# Minibinder interface review: HsaB

The target is HsaB, the reductase subunit of a flavin-dependent monooxygenase.

Target sequence: MTIVPQSCTSAMFGDLMAELPAGVAVVTVGDGGTPKGLVVTSLTAYTANPPSILVSVAHTSRSYDSLLAASHFGVHVLQVGQDEVAGKFASKDEDKFAGIDWEWDGDVPKVNGSLAYLKCETSKAFHHLDHTVLIGEIGDVDRDEAAEPMLYLRRRFAWRVSG

Starting minibinder: SNMSPEEWKEGYIILAEAFDGLVTAIRMGLGPGAVRTELRIMVKAFPGNGDVAIALYQQKVGEVKDPEVRKKLEEALPTMKELVAEAEAAQ

Backbone model:
Amino acid sequence: MTIVPQSCTSAMFGDLMAELPAGVAVVTVGDGGTPKGLVVTSLTAYTANPPSILVSVAHTSRSYDSLLAASHFGVHVLQVGQDEVAGKFASKDEDKFAGIDWEWDGDVPKVNGSLAYLKCETSKAFHHLDHTVLIGEIGDVDRDEAAEPMLYLRRRFAWRVSG
Amino acid sequence: SNMSPEEWKEGYIILAEAFDGLVTAIRMGLGPGAVRTELRIMVKAFPGNGDVAIALYQQKVGEVKDPEVRKKLEEALPTMKELVAEAEAAQ
């Protein structure tokens, strides 16, 4: 049987990306004393020199303008068991931080209990189509070496890594 | 200035790229956050030398031919000066 090439539609793109296992991260930012945040699966290592990550953020995100306005933002690698945290930041709630164990780390909202917290400073932005890619230089970190990462696959969070 | 030729060259490259990003953000109609991040990157490209960053910004604004874009770049200058002051106060 020969596979006939197809043009990639938006729906097909979504289905294809669902087959790519991803970590789950929460990106946070402060805006005039108000904490804001969003859940992403676009967190990627960028370079080690200096240690940097990237995230892709839609221009339509409610957190977009605040995230771009701030000098620093927080990146939280979620661990197994943080489904409620992921759900809050994916929701349309007016106060996504209600019921979340978090605190201010300077001007950045830090969500406690994550596998890792990366306090990032924006070093570069790429505005293209309907997204901006941010490069963040990692400053302070906090890590739970015992934690297992939350995985997103086939639009579900209930996966465990097995050895 | 206090910068080596290599530091100045690297700073200028970063500033010029951020300036192009700012023009893009303006043409795309992105919000004031995108403007602010590009200006901050320019200021950081010349640490301790905010006056150089401002002078280079103004030079590049003068080279912009599109009058609507140039007007918005001129309107952003107070924000850049504010960011320079913030960076200097943090030292």

All structures and binding effects described here are computational predictions, with no experimental measurements behind them.

## Helix 4 and the contact face of helix 2

The first mutant, p.Lys81Glu, reverses a charge on the binder's helix 4, where the lysine has no lasting contact with HsaB. It ranks better than the starting design and becomes the reference, the best design so far, on which later mutants are built. The glutamate does not engage the target either, so contacts cannot explain the gain.

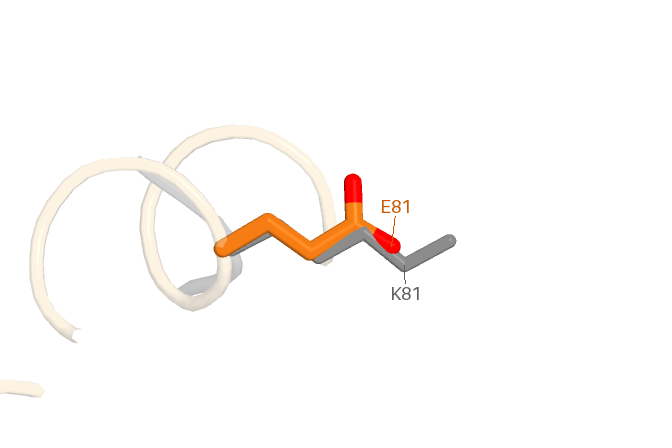
Close-up of p.Lys81Glu, with the old side chain gray and the new one orange; target residues, blue in these views, are too distant to appear here. The close-ups each come from a single predicted structure, whose polar contacts are dashed; the text follows the consensus of the predictions, so the two can differ.

The mutant p.Pro32Phe/p.Thr37Ser/p.Glu38Val/p.Lys44Arg alters helix 2. In the reference, Pro32 rests against target Asp65 and Thr37 against target Leu68, while Glu38 hydrogen-bonds to target His127 and Lys44 forms a salt bridge with target Glu121. Computed binding goes down sharply. The mutant cannot be placed reliably on HsaB, and no single mutation can be blamed.

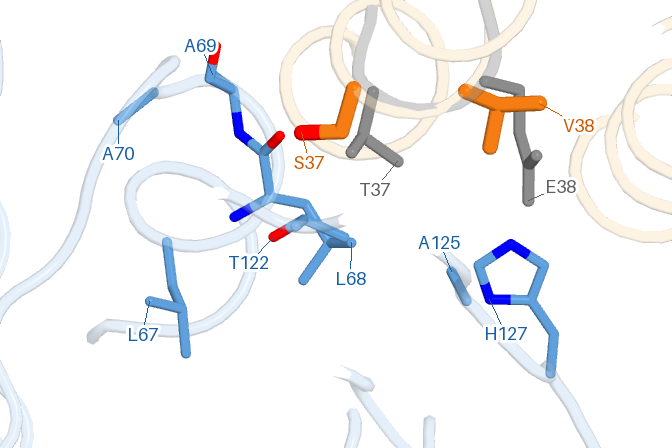
The p.Thr37Ser/p.Glu38Val mutations overlaid on the reference pose, near target Leu68, Thr122, Ala125 and His127.

On helix 4, p.Glu88Lys replaces a glutamate that stays clear of the target. The predicted effect is strongly negative. The lysine also stays clear, leaving no direct explanation. Both this result and the one at position 81 favor glutamate over lysine, so the binder's charge distribution may matter.

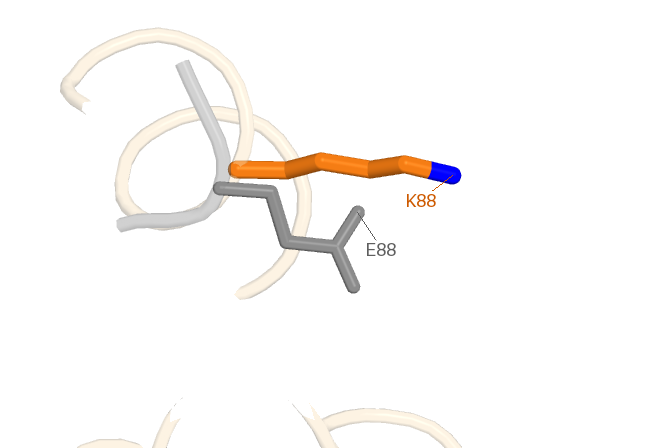
Close-up of p.Glu88Lys, with no target residue in range.

Also on helix 4, p.Thr79Val swaps a hydroxyl for a methyl group in a residue without persistent target contacts. The mutant ranks about level with the reference, which stays in place. Valine likewise leaves HsaB alone, and its similar shape may be why so little changes.

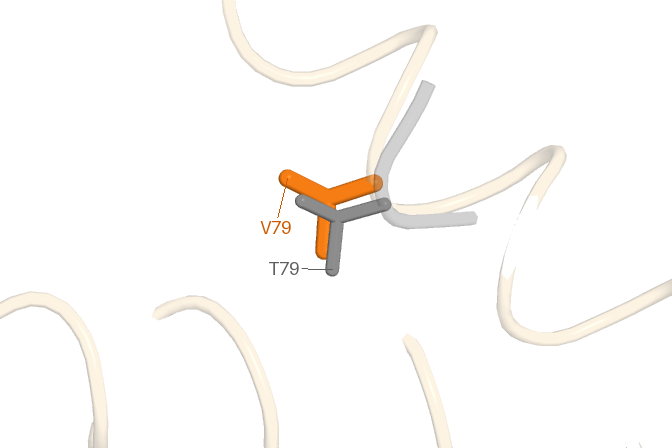
Close-up of p.Thr79Val, with no target residue nearby.

## Helix 2 at His127 and the flanking polar contacts

With p.Glu38Tyr, an aromatic ring replaces the binder carboxylate that hydrogen-bonds to target His127. This is predicted to diminish binding greatly, and the binding geometry becomes uncertain. Tyrosine can form hydrogen bonds too, but its rigid ring may be too bulky or put the hydroxyl in the wrong place.

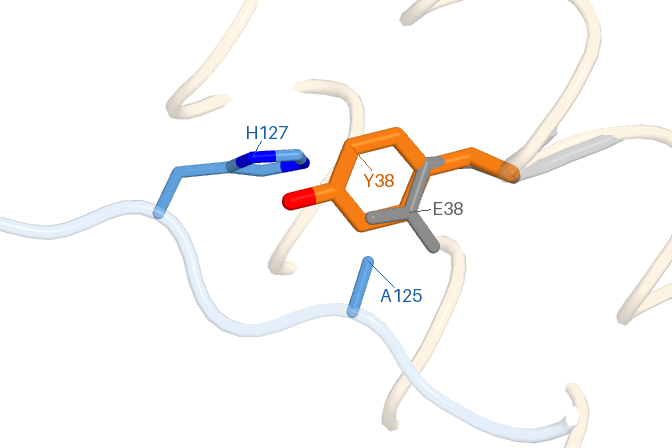
The p.Glu38Tyr mutation overlaid on the reference pose, beside target Ala125 and His127.

The mutant p.Glu17Met/p.Glu38Ala/p.Arg40Gln/p.Lys44Arg changes several charged residues. Glu17 on helix 1 and Lys44 form salt bridges with target Lys124 and Glu121, respectively, and Glu38 bonds to target His127. Arg40 hydrogen-bonds to the backbone of target Ala69 and Ala70 and leans on Ser71. The mutant ranks far worse and has no dependable placement. Methionine and alanine cannot reproduce the carboxylate interactions, a plausible cost, though the individual effects remain unresolved.

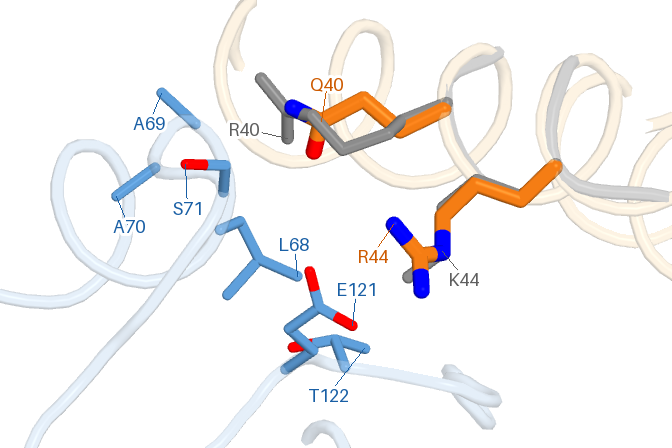
The p.Arg40Gln/p.Lys44Arg mutations overlaid on the reference pose, near target Ala69, Ala70, Ser71 and Glu121.

In p.Glu38Phe, the binder's hydrogen-bond partner for target His127 becomes a purely nonpolar ring. Computed binding goes down steeply, and the model cannot settle on an arrangement for the complex. Together with the tyrosine result, this suggests that an aromatic ring is a poor substitute for the flexible carboxylate, with or without a hydroxyl.

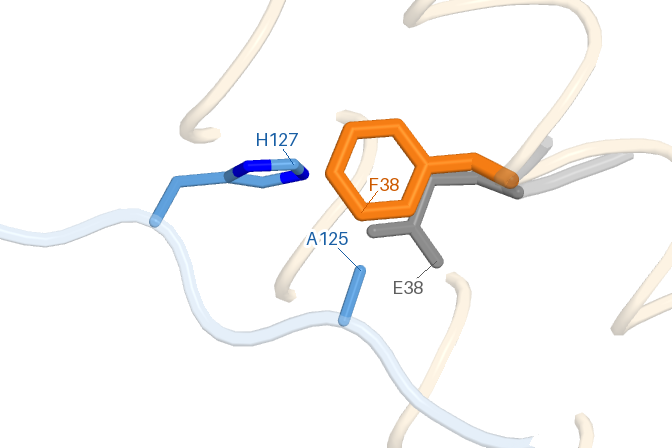
The p.Glu38Phe mutation overlaid on the reference pose, next to target Ala125 and His127.

## Helix 2 along the target's Tyr64 to Ser71 stretch

The mutation p.Thr37Val changes the binder residue lying against Leu68, on a target helix. It is predicted to boost binding and joins Glu81 in the reference. Valine keeps the Leu68 contact and also reaches Thr122 on a target strand. The likely benefit is a more hydrophobic surface beside the leucine, gained with almost no change in size or branching.

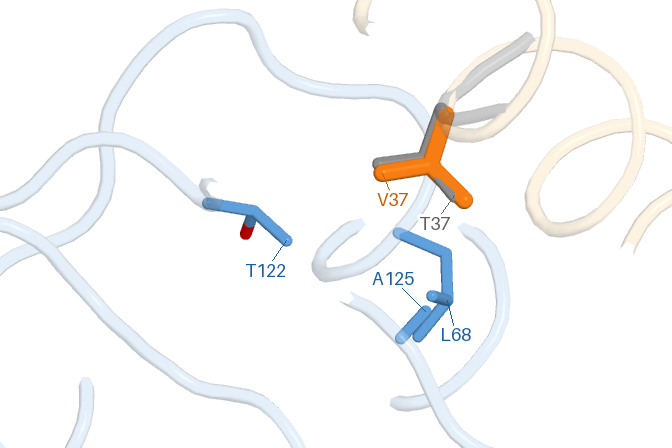
Close-up of p.Thr37Val with target Leu68, Thr122 and Ala125.

Near the start of helix 2, p.Gly33Ile adds a branched side chain where the binder's backbone hydrogen-bonds to target Asp65. The mutant ranks much worse, and its position on HsaB is unclear. Glycine probably lets the two helices approach closely enough for that bond, whereas isoleucine would push them apart.

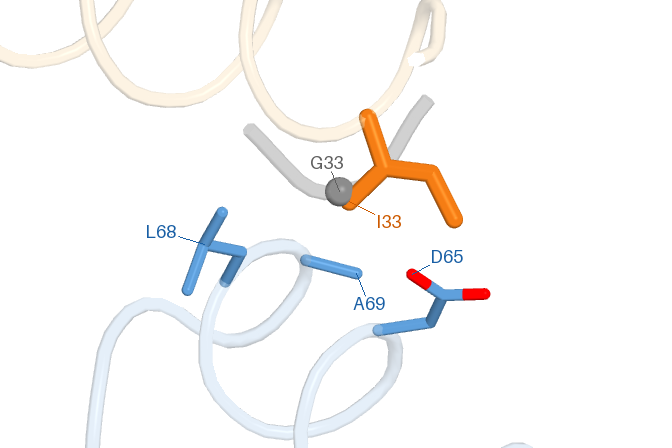
The p.Gly33Ile mutation overlaid on the reference pose, near target Asp65, Leu68 and Ala69.

The mutation p.Arg40Trp replaces an arginine that, in this reference, bonds to the backbone of target Ala69 and touches Ser71. The predicted effect is negative. Tryptophan gives up those contacts and hydrogen-bonds to target Glu121 instead. That exchange appears insufficient, perhaps because arginine's long reach and multiple donors better suit the backbone carbonyls where the target helix ends.

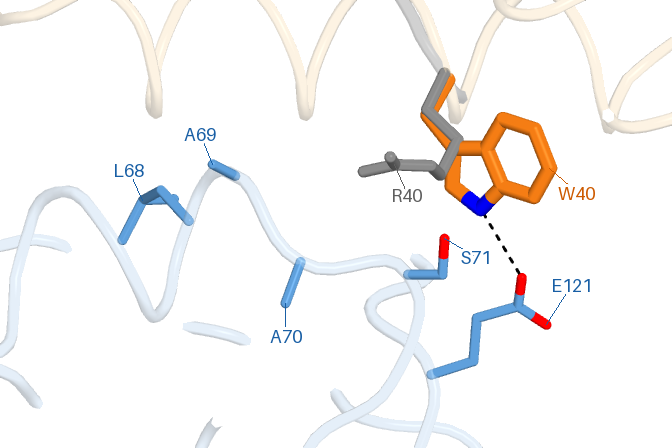
Close-up of p.Arg40Trp with target Ala69, Ala70, Ser71 and Glu121.

Binder Ala34 only grazes target Tyr64, Asp65, Leu68 and His127, and p.Ala34Ile enlarges it. Computed binding goes down substantially. Isoleucine does press against Tyr64, Leu68 and His127, but binder Met28 loses its own contact with His127. The extra bulk seems to disturb the surrounding fit, so light contact need not mean there is room to fill.

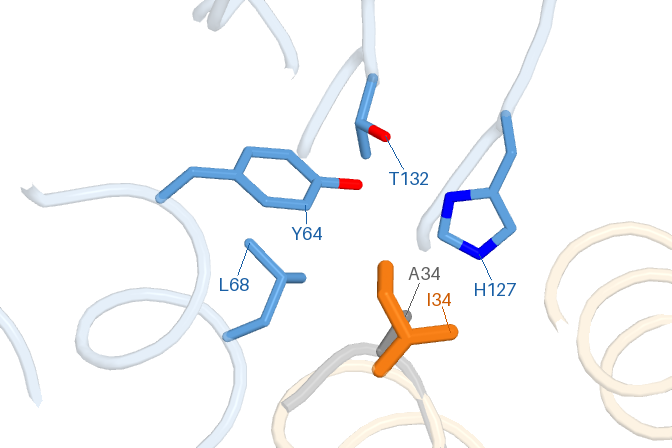
Close-up of p.Ala34Ile with target Tyr64, Leu68, His127 and Thr132.

At the same lightly contacting alanine, p.Ala34Leu introduces a side chain that branches farther from the backbone. The predicted effect is heavily negative, and no trustworthy binding geometry emerges. Since leucine usually suits helices well, crowding is a likelier explanation for both results than isoleucine's particular shape.

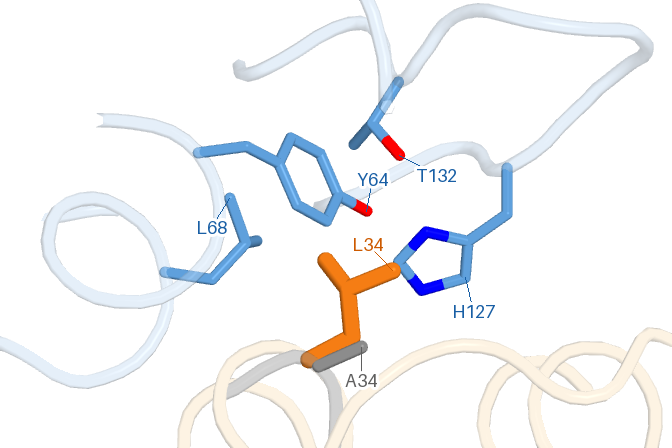
The p.Ala34Leu mutation overlaid on the reference pose, among target Tyr64, Leu68, His127 and Thr132.

## The supporting helices and the interface rim

The mutant p.Glu10Arg/p.Tyr12His/p.Gln59Lys/p.Met80Ile spans binder helices 1, 3 and 4, at positions with no sustained contact with HsaB. It ranks better, and all four mutations enter the reference. The new residues also stay off the target, so the contacts offer no explanation and none earns individual credit. The set adds positive charge, which argues against reading the helix 4 results as a general preference for an acidic binder.

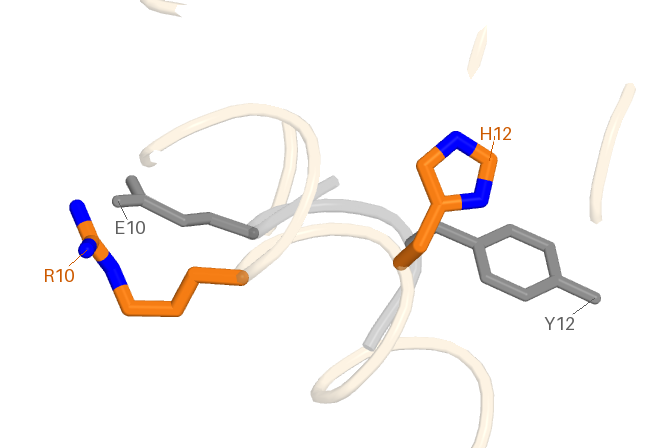
Close-up of p.Glu10Arg/p.Tyr12His, with no target residue close enough to show.

In p.Glu17Gly/p.Pro32Asp/p.Glu38Asp/p.Arg40His, the binder residues replaced are those contacting target Lys124, Asp65, His127 and the Ala69 to Ser71 segment, respectively. The combination is predicted to diminish binding severely. Gly17 offers Lys124 a backbone hydrogen bond in place of the salt bridge, Asp32 loses touch with the target, and His40 merely brushes Ser71. Asp38 retains the His127 bond, so preserving that bond is not enough. The losses elsewhere may add up, although their shares are unknown.

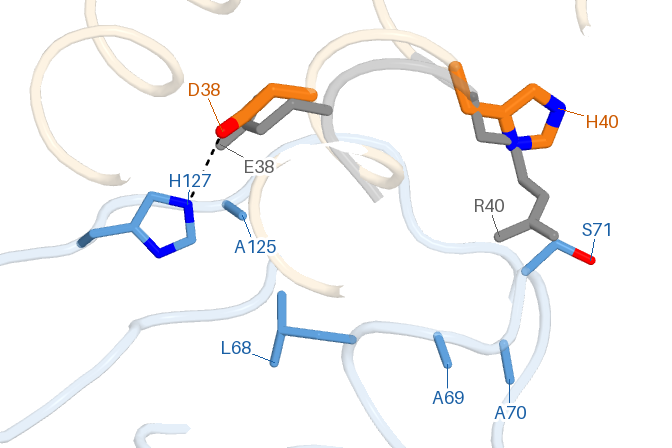
Close-up of p.Glu38Asp/p.Arg40His with target Ala69, Ala70, Ser71 and His127.

In the binder loop before helix 2, p.Leu30Gln puts an amide where leucine nestles against target His59 and His127. Computed binding goes down. Glutamine lies against target Tyr64 and His127 and hydrogen-bonds to both, but no longer meets His59. The new bonds may not repay the cost of stripping water from the amide and losing leucine's nonpolar cover over the rings.

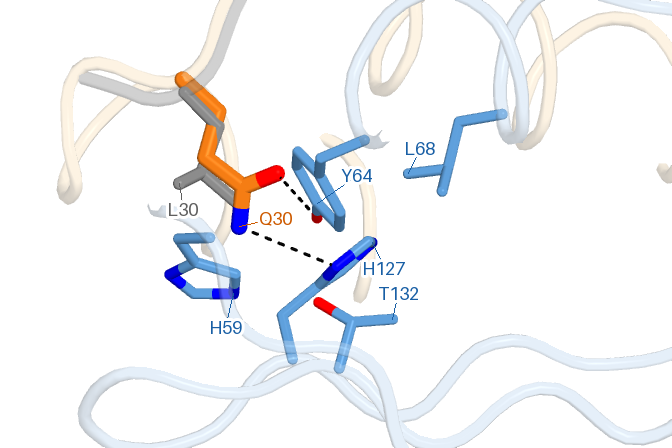
Close-up of p.Leu30Gln with target His59, Tyr64 and His127.

## The two ends of the helix 2 contact face

The mutation p.Lys44Glu reverses the charge of a binder lysine that pairs with target Glu121 and now also hydrogen-bonds to the backbone of target Thr122. This mutant ranks worse than the reference. Both interactions disappear, and the new carboxylate sits close to Glu121, probably turning attraction into repulsion.

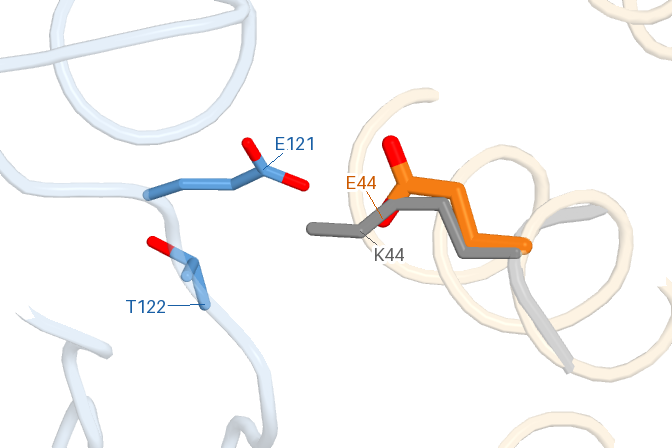
Close-up of p.Lys44Glu with target Glu121 and Thr122.

With p.Gly33Arg, a long, positive side chain replaces the binder glycine whose backbone bonds to target Asp65. The predicted effect is strongly negative, and the complex cannot be modelled with confidence. Arginine could in principle pair with the aspartate, but as with isoleucine, lack of space appears to dominate.

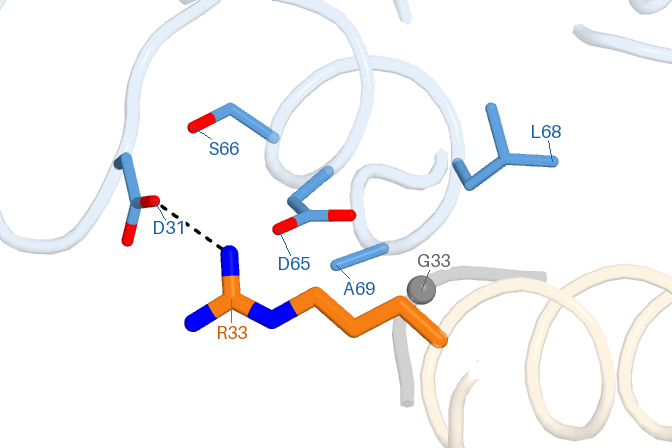
The p.Gly33Arg mutation overlaid on the reference pose, near target Asp65, Ser66, Leu68 and Ala69.

## The complex as a whole

The best design carries p.Glu10Arg/p.Tyr12His/p.Thr37Val/p.Gln59Lys/p.Met80Ile/p.Lys81Glu. It ranks far better than the start, and its interface is predicted with confidence. Of the mutated positions, only 37 touches HsaB.

Final sequence: SNMSPEEWKRGHIILAEAFDGLVTAIRMGLGPGAVRVELRIMVKAFPGNGDVAIALYQKKVGEVKDPEVRKKLEEALPTIEELVAEAEAAQ

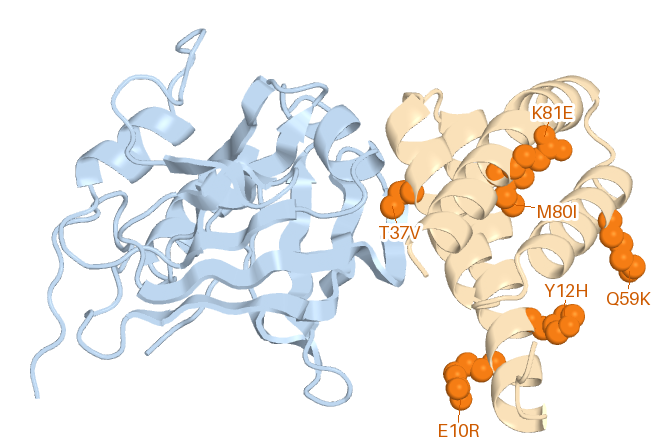
The final complex, with HsaB pale blue, the binder pale orange and side chains that differ from the start as orange spheres.

## What the predictions favor against HsaB

The predictions favor a close fit of binder helix 2 across the target's Tyr64 to Ala69 helix and Glu121 to His127 strand. That fit suits glycine at binder position 33, alanine at 34 and a compact hydrophobic valine at 37, against target Leu68 and Thr122. Nonpolar Leu30 is preferred to glutamine beside target His59 and His127.

The favored polar contacts come from binder Glu38 to target His127, Arg40 to the backbone of target Ala69 and Ala70, and Lys44 to target Glu121. Binder Glu17, paired with target Lys124, and Pro32, against target Asp65, are reasonable to keep, though neither is tested alone. Binder Met28, Arg36 and Ile41 complete the interface and are never varied.

The predictions argue against bulk at binder positions 33 and 34, aromatic rings at 38 and 40, and negative charge at 44. Away from the interface, they favor glutamate over lysine at 81 and 88, for reasons the contacts do not reveal.